Mutating a nanobody against a Streptomyces sigma factor

Target, a Streptomyces sigma-70 family RNA polymerase sigma factor: MRRARISDIRIGFEAFCEANREPYVRYAEKWIDDLAEARRCVEAVFDALEPRWVSVLGTQSPAARVWKDLRAEAAHRTPDVGSPAGKFHAVLRDDQADIVLLHHDLRLPLERAARLMGLDRPIAQALLRGAERDLSERFEA

Starting nanobody binder, numbered sequentially along the chain: QVQLQESGGGLVQPGGSLRLSCAASGTGYDLALMGWYRQAPGKERELVASILSPDLIKYAESVEGRFTISRDNVKNTLYLQMNSLKPEDTAMYYCRDFLDDSWGQGTQVTVSS

The predicted pose of the binder on its target:
């Protein structure tokens, strides 16, 4: 019983990492502009996540928690605002910048971007519309 | 720091077409928020078109249906295809990279009537 529960937890962690690795790397590349370093960024996030996986599963949105860790790690590996991601984060709130990058730059369907960020679909749609409006209004000067 | 250079302006008859280009150098993005503005003599500069992605393009009402903005990320070049030109379109046209707040020097478009 206890041994089977530990095995299920490890299988769940490995499945989460496998499902998210590719899109996480694509996102990290918008900060880092170096595929190998972007891969190391994502693996560092997963390495730090592994010992905390059970605690993270107890949160309301595990994907949202891991997403925040990914953003922080990618930004930390980026020396200034010269990257595409850094430039959008300088003019938009972090969640707004992320959903714009995922949907408009990486061309992910809104539903997939929402799942990566740990957002419900209606919340993700409102966030995206607000970001698009904010960008449009800034250029109407 | 992005440097922008417009080209493609000139003199054209009403109903004619022109294609403006804006070559960007200095920083390379896969994605940039860019736009075309114009300023006619005695008037304030106005936004003509802006682009973030093929799915997020905005046009001024006065040019919608006649002008098309596009971007070639490989060449780092922004385009404005202007069709069905009218004398009211006569202006100096500028491209802008909004995130760097960079402007080109402008290219003159004159539509004679």
């Amino acid at each position: 019983m206890r041994r089977a529960r530990i095995s299920d937890i490890r299988i769940g962690f490995e499945a989460f990492c496998e499902a998210n690795r590719e899109p996480y790397v694509r996102y990290a590349e918008k900060w880092i502009d170096d595929l190998a370093e972007a891969r190391r960024c994502v693996e560092a996030v997963f390495d730090a996540l592994e010992p905390r996986w059970v605690s993270v599963l107890g949160t309301q949105s595990p994907a949202a928690r891991v997403w925040k860790d990914l953003r922080a790690e990618a930004a930390h590996r980026t020396p200034d605002v010269g990257s595409p991601a850094g430039k959008f984060h300088a003019v938009l709130r972090d969640d707004q910048a992320d959903i714009v990058l995922l949907h408009h730059d990486l061309r992910l369907p809104l539903e997939r971007a929402a799942r990566l960020m740990g957002l419900d679909r209606p919340i993700a749609q409102a966030l995206l519309r607000g970001a698009e409006r904010d960008l449009s209004e800034r250029f109407e000067a | 720091q992005v440097q922008l250079q417009e080209s493609g302006g000139g003199l054209v008859q009403p109903g004619g077409s022109l294609r403006l280009s804006c070559a960007a150098s200095g920083t390379g993005y896969d994605l940039a928020l860019m736009g075309w503005y114009r300023q006619a003599p005695g008037k304030e500069r106005e936004l003509v078109a802006s682009i973030l992605s093929p799915d997020l393009i905005k046009y001024a009402e006065s040019v919608e249906g006649r002008f098309t903005i596009s971007r070639d990320n490989v060449k780092n070049t922004l385009y404005l295809q202007m069709n069905s030109l009218k004398p009211e379109d006569t202006a100096m046209y500028y491209c802008r990279d909004f995130l760097d707040d960079s402007w080109g020097q402008g290219t003159q478009v004159t539509v004679s009537s």

All structures and outcomes here are computed predictions, with no measured affinities behind them.

Mutant 1. Binder G28, in CDR1, has no lasting contact with the target. What does G28H do? Prediction: the mutant is superior to the start by the score and becomes the running best. H28 finds no steady partner either, so contacts do not explain the gain.

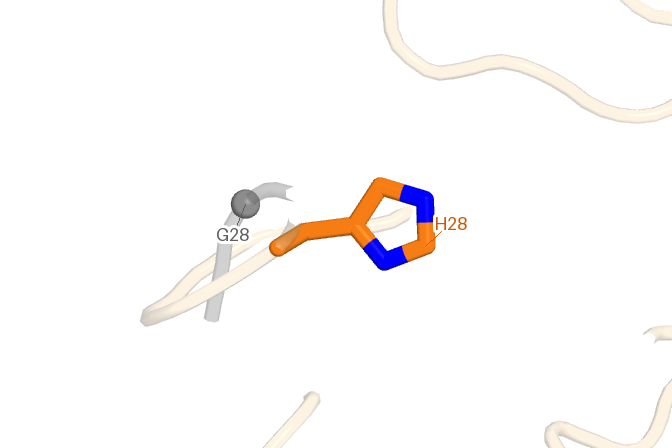
G28H, with the old side chain gray and the new one orange; target residues, blue in these close-ups, are too distant to appear. Dashes in these pictures mark polar contacts in a single prediction; the text goes by what most predictions agree on, which may be fewer bonds.

Mutant 2. Binder Y29 rests against target D33, G82, S83 and P84. Does removing its hydroxyl with Y29F matter? Prediction: the mutation is harmless, but is not kept. F29 leaves that patch, while binder H28 meets target G82 and binder D30 meets target P84, perhaps compensating.

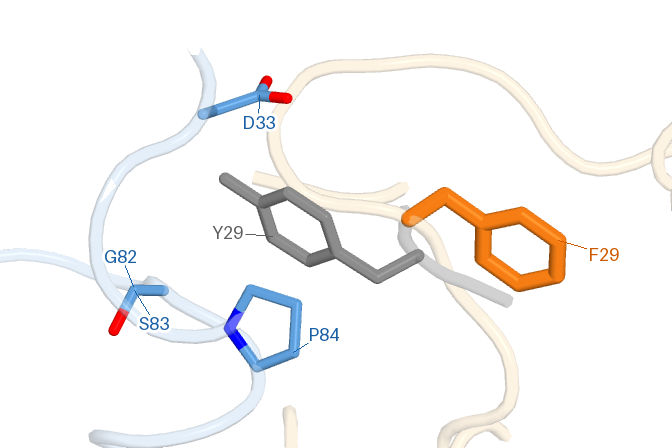
Y29F with target D33, G82, S83 and P84.

Mutant 3. What if Y29S takes the whole ring away from that patch? Prediction: the score is about level, and Y29 stays. S29 makes no steady contact, suggesting that the ring is dispensable.

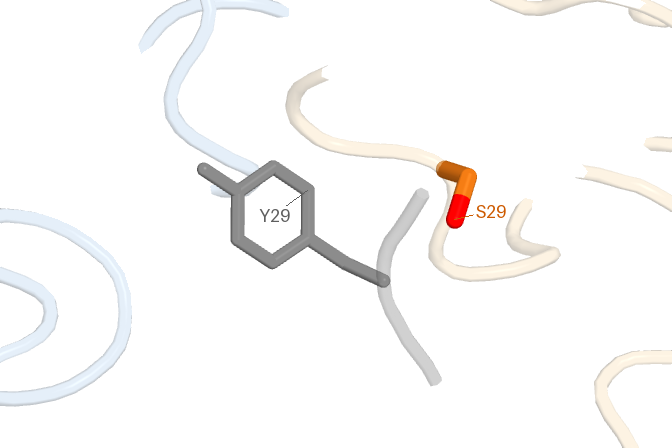
Y29S, with the old binder overlaid on the new pose.

Mutant 4. In CDR2, binder L56 lies against target E132. How does the aromatic replacement L56F fare? Prediction: it is helpful and joins the running best. F56 reaches target H104 and L135 as well as E132, so its broad ring probably covers this helical surface more fully.

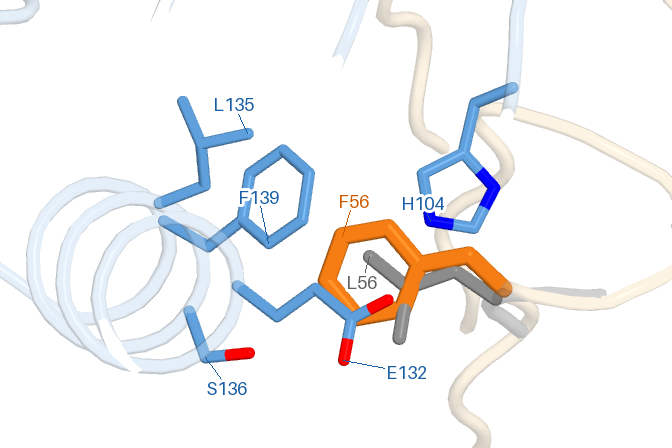
L56F with target H104, E132 and L135.

Mutant 5. Binder A32 has no stable target partner. What comes of enlarging it with A32L? Prediction: the mutant is far inferior by the score. L32 gains no partner, the binder shifts, and its L52 and S53 lose contacts with target H104. The salt bridge from binder D30 to target K30 also breaks. The bulk seems hard to accommodate in this pose.

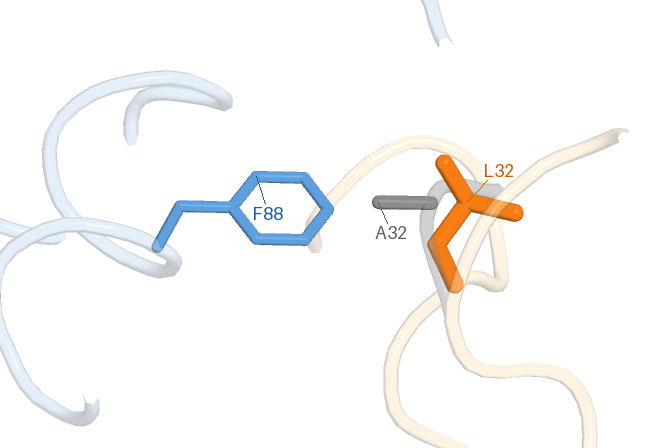
A32L with target F88.

Mutant 6. Binder F56 touches target H104, E132 and L135. What happens when F56Y adds a hydroxyl? Prediction: the mutation is harmful. Y56 hydrogen-bonds to the target E132 backbone but loses L135, and the polar bond apparently fails to repay the altered packing.

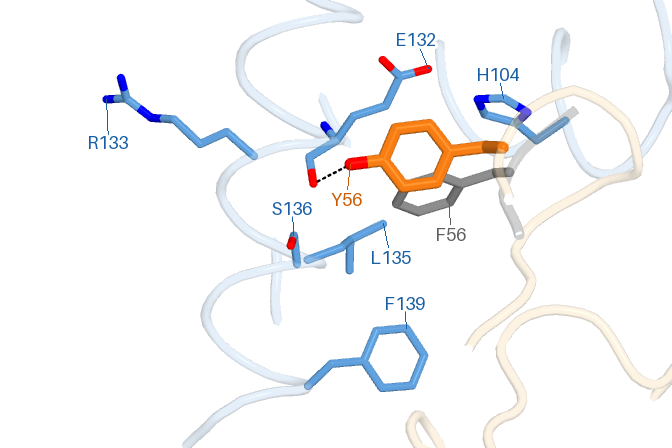
F56Y with target H104, E132 and L135.

Mutant 7. The same binder ring adjoins the target's acidic E132. How does a positive charge, F56R, compare? Prediction: it is far inferior by the score, so F56 stays. R56 bonds to the E132 backbone without forming a salt bridge. The pose moves, and binder S53 and D55 release target R107. Nonpolar packing appears to matter more here than charge.

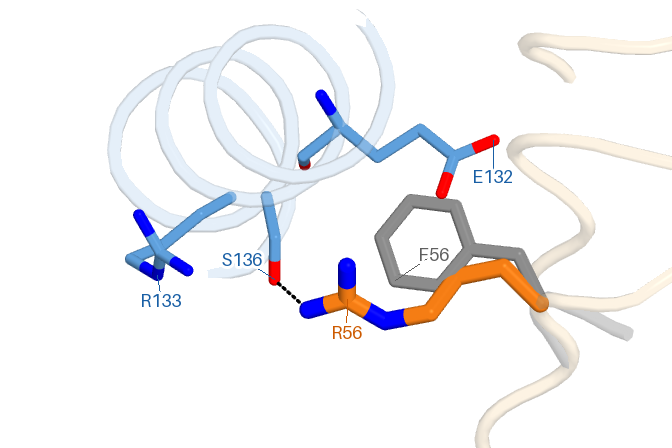
F56R with target E132, R133 and S136, the old binder overlaid on the new pose.

Mutant 8. Binder H28 grazes target D33 and G82, and binder S53 hydrogen-bonds to target H104 and R107. Binder F56 covers its usual patch, while binder F98 meets target R138 and F139. What does H28G+S53G+F56I+F98N do? Prediction: the set is harmful and is dropped. G53 loses the serine's bonds and I56 misses target L135, although N98 gains a backbone hydrogen bond to target R138. Smaller side chains probably thin the interface, but no single mutation can be blamed.

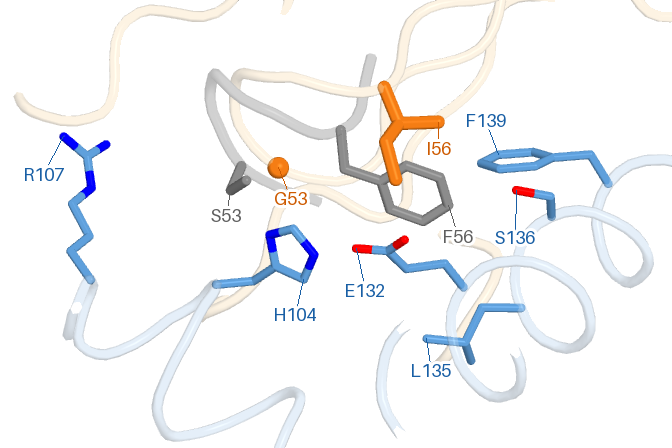
F56I and S53G with target H104, R107, E132 and L135.

Mutant 9. Binder S50 sits against target F139. What follows from S50P? Prediction: by the score, the mutant is inferior. P50 still touches F139, so the contacts offer no explanation. Proline, rigid and lacking a backbone NH, may strain the binder's strand.

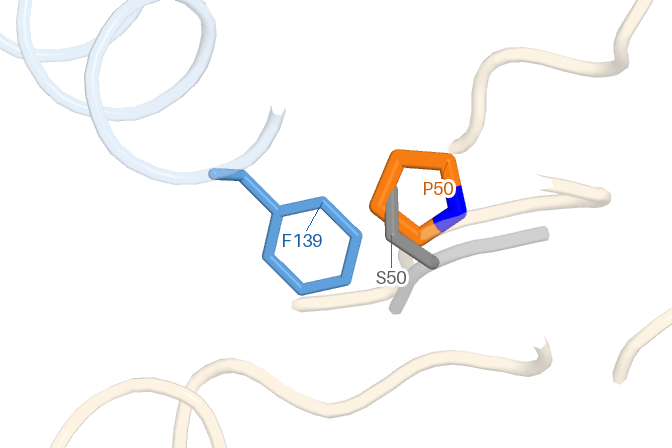
S50P with target F139.

Mutant 10. Binder L31 has no steady contact, and binder F98 leans on target R138 and F139. How does L31R+F98L fare? Prediction: the pair is helpful and is carried forward. L98 keeps both partners and R31 brushes target D105, though binder F56 loses target L135. Attraction to the acidic D105 or a better leucine fit could be responsible.

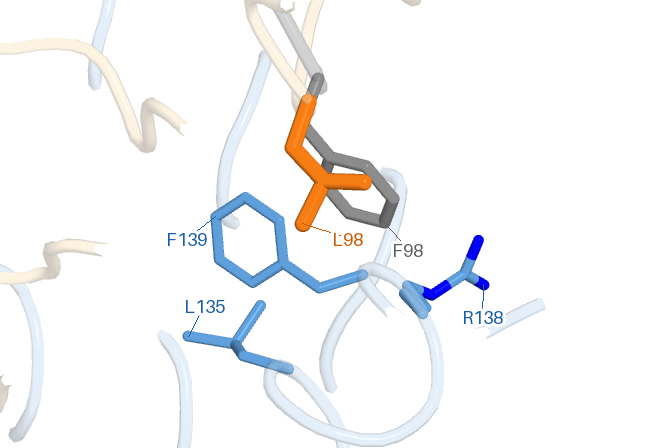
F98L with target L135, R138 and F139.

Mutant 11. Binder H28 now hydrogen-bonds to target D33, and binder D30 pairs with target K30 while lying by P84 and D105. Binder P54 meets target R107, and binder L98 meets target R138 and F139. What of H28S+D30T+P54Y+L98I? Prediction: it is inferior by the score. Y54 and I98 retain their partners, but the H28 and D30 bonds vanish, as does the salt bridge from binder D55 to target R107. These polar losses are a plausible cause.

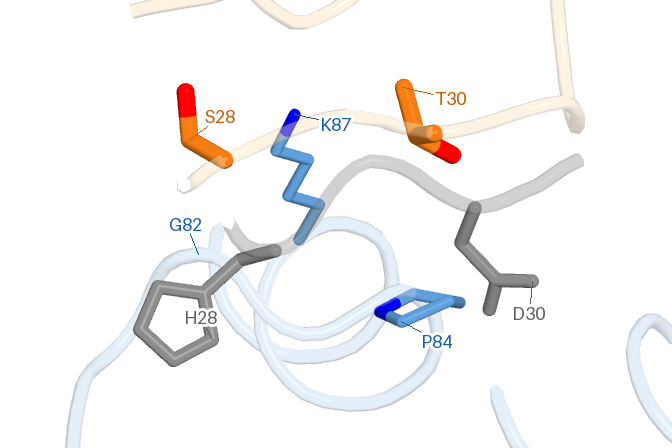
H28S and D30T with target G82, P84 and K87, the old binder overlaid on the new pose.

Mutant 12. Binder Y29 currently has no steady partner, while binder L52 and S53 touch target H104, the serine with a hydrogen bond. What does Y29F+L52V+S53T bring? Prediction: superior by the score, it becomes the running best. In a shifted pose, V52 meets target F88 and L135, and T53 contacts target F88, H104 and D105 and bonds to the H104 backbone. F29 stays free, the binder backbone at D30 and A32 bonds to target K87, and binder L33 leaves target L135 and F139. The compact, branched side chains may allow this seating, though none is tested alone.

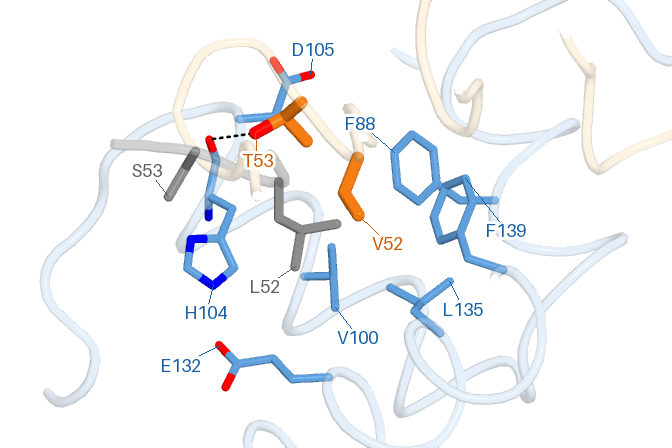
L52V and S53T with target F88, H104, D105 and L135.

Mutant 13. Binder A32 now touches target F88 and bonds through its backbone to target K87. How does A32L do in this setting? Prediction: it is harmful. L32 adds contact with target P84, but the backbone bonds from binder positions 30 and 32 to K87 disappear, suggesting that leucine displaces the loop.

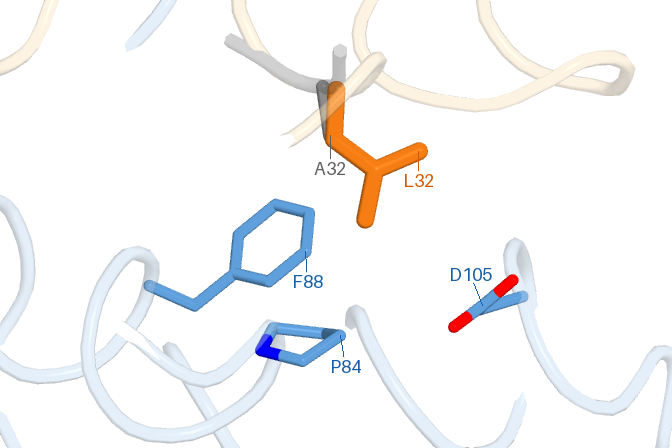
A32L with target P84, F88 and D105.

Mutant 14. Binder A32 still holds target K87 and F88, and binder G35 just reaches target F139. What is the effect of A32Q+G35S? Prediction: the pair is inferior by the score. Q32 adds a hydrogen bond to target D105, and S35 settles against F139. However, binder L33 loses target V91 and binder R96 loses the target A141 backbone, which may outweigh the gains.

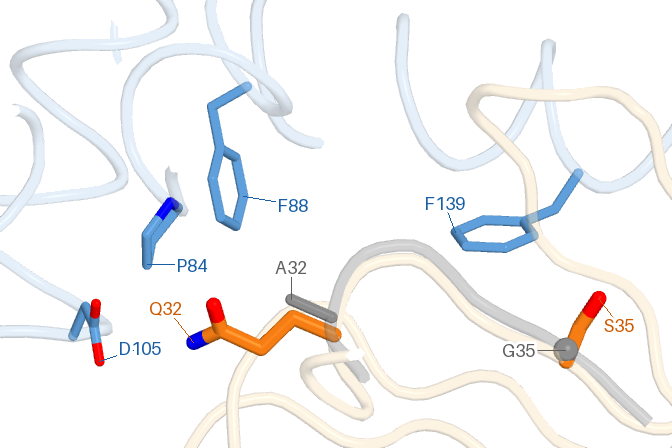
A32Q and G35S with target P84, F88, D105 and F139.

Mutant 15. Binder P54 only skims target D105. Does P54L make a difference? Prediction: it is harmless, and the running best is unchanged. L54 has no persistent contact, as might be expected of a tolerant edge position.

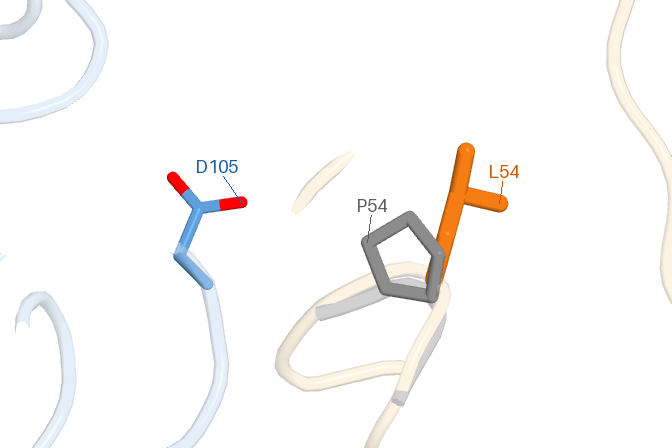
P54L with target D105.

Mutant 16. Binder L33 contacts target K87, F88 and V91, and binder V52 contacts target F88 and L135. Binder F56 lies on target H104 and E132, while binder R96 bonds to the target backbone at R138, F139 and A141. How does L33I+V52G+F56I+R96H fare? Prediction: the set is very harmful. No reliable placement of the binder emerges, so new contacts cannot be read. Disturbing several anchors together probably removes too much support.

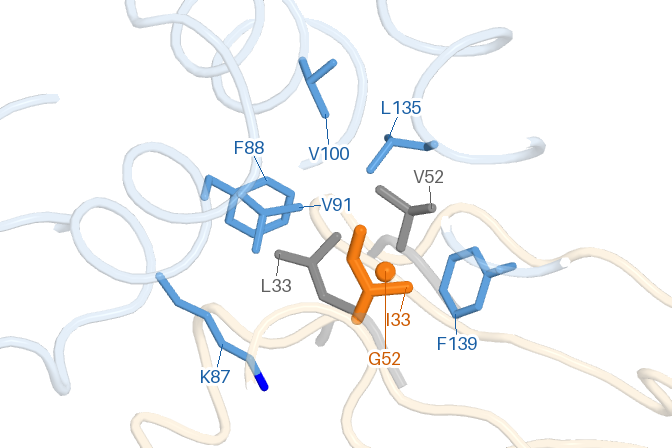
L33I and V52G overlaid on the earlier pose, with target K87, F88, V91 and L135.

Mutant 17. Binder A32 holds target K87 and F88, binder P54 skims target D105, binder D55 forms a salt bridge with target R107, and binder D101 has no steady partner. What does A32L+P54L+D55Y+D101P do? Prediction: the combination is helpful and becomes the running best. Y55 lies against target D105 and R107, while L54 and P101 make no lasting contact. L32 keeps its backbone bond to target K87 this time, and binder D30 trades its own for a salt bridge. Since A32L alone is predicted to be harmful, its companions may accommodate it or outweigh its cost.

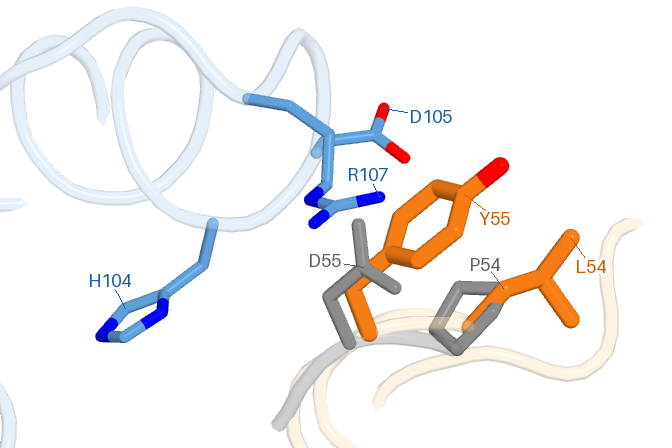
D55Y and P54L with target H104, D105 and R107.

Mutant 18. Binder I51 grazes target F139, and binder Y55 rests on target D105 and R107. What results from I51E+Y55W? Prediction: the mutant is far inferior by the score. E51 has no steady partner, and W55 moves to target V100, H104, E132 and L135. Binder F56 gains contacts, but binder D30 and L32 lose their bonds to target K87. Tryptophan may pull the binder away from K87, or glutamate may unsettle a normally buried position.

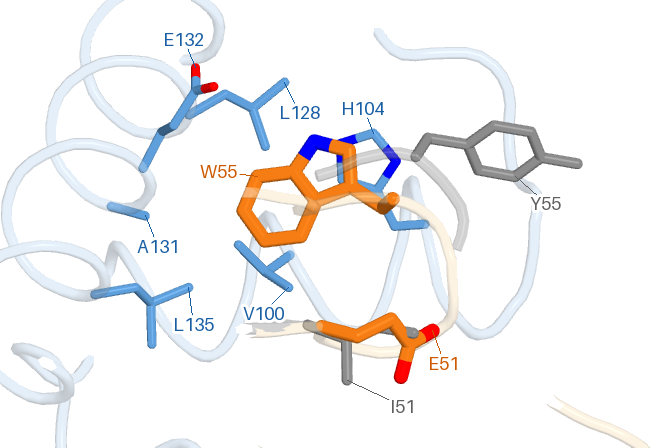
Y55W and I51E with target V100, H104, E132 and L135, the old binder overlaid on the new pose.

The overall best is mutant 17, far superior to the start by the score and confidently modelled: QVQLQESGGGLVQPGGSLRLSCAASGTHFDRLLMGWYRQAPGKERELVASIVTLYFIKYAESVEGRFTISRDNVKNTLYLQMNSLKPEDTAMYYCRDLLDPSWGQGTQVTVSS

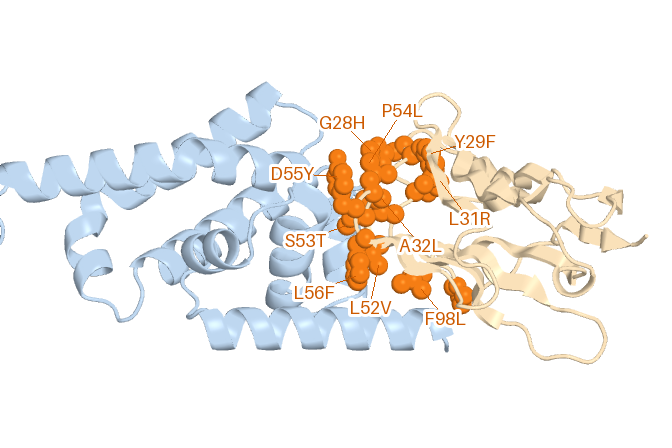
The final complex, with the target pale blue, the binder pale orange and side chains that differ from the start as orange spheres.

The predictions favor a binder that covers the target's nonpolar helical surface with moderately sized hydrophobic side chains. Binder L32, L33 and L99 share target K87, F88 and V91, binder V52 spans target F88, L135 and F139, and binder L47, S50 and L98 surround target F139. At binder position 56, phenylalanine is preferred to leucine, tyrosine and especially arginine.

Around this core, they favor well-placed polar groups. Binder D30, D97 and the L32 backbone engage target K87, and binder Y37 bonds to the target F139 backbone. Binder T53 and Y55 meet the target's H104, D105 and R107 edge, though both are supported only in combination. Binder positions 29 and 54 appear tolerant.

The predictions disfavor proline at binder position 50, leucine introduced alone at 32, I51E paired with Y55W, and trimming several anchors together. Added contacts are no guarantee of a better prediction, particularly when they come at the cost of the bonds to target K87.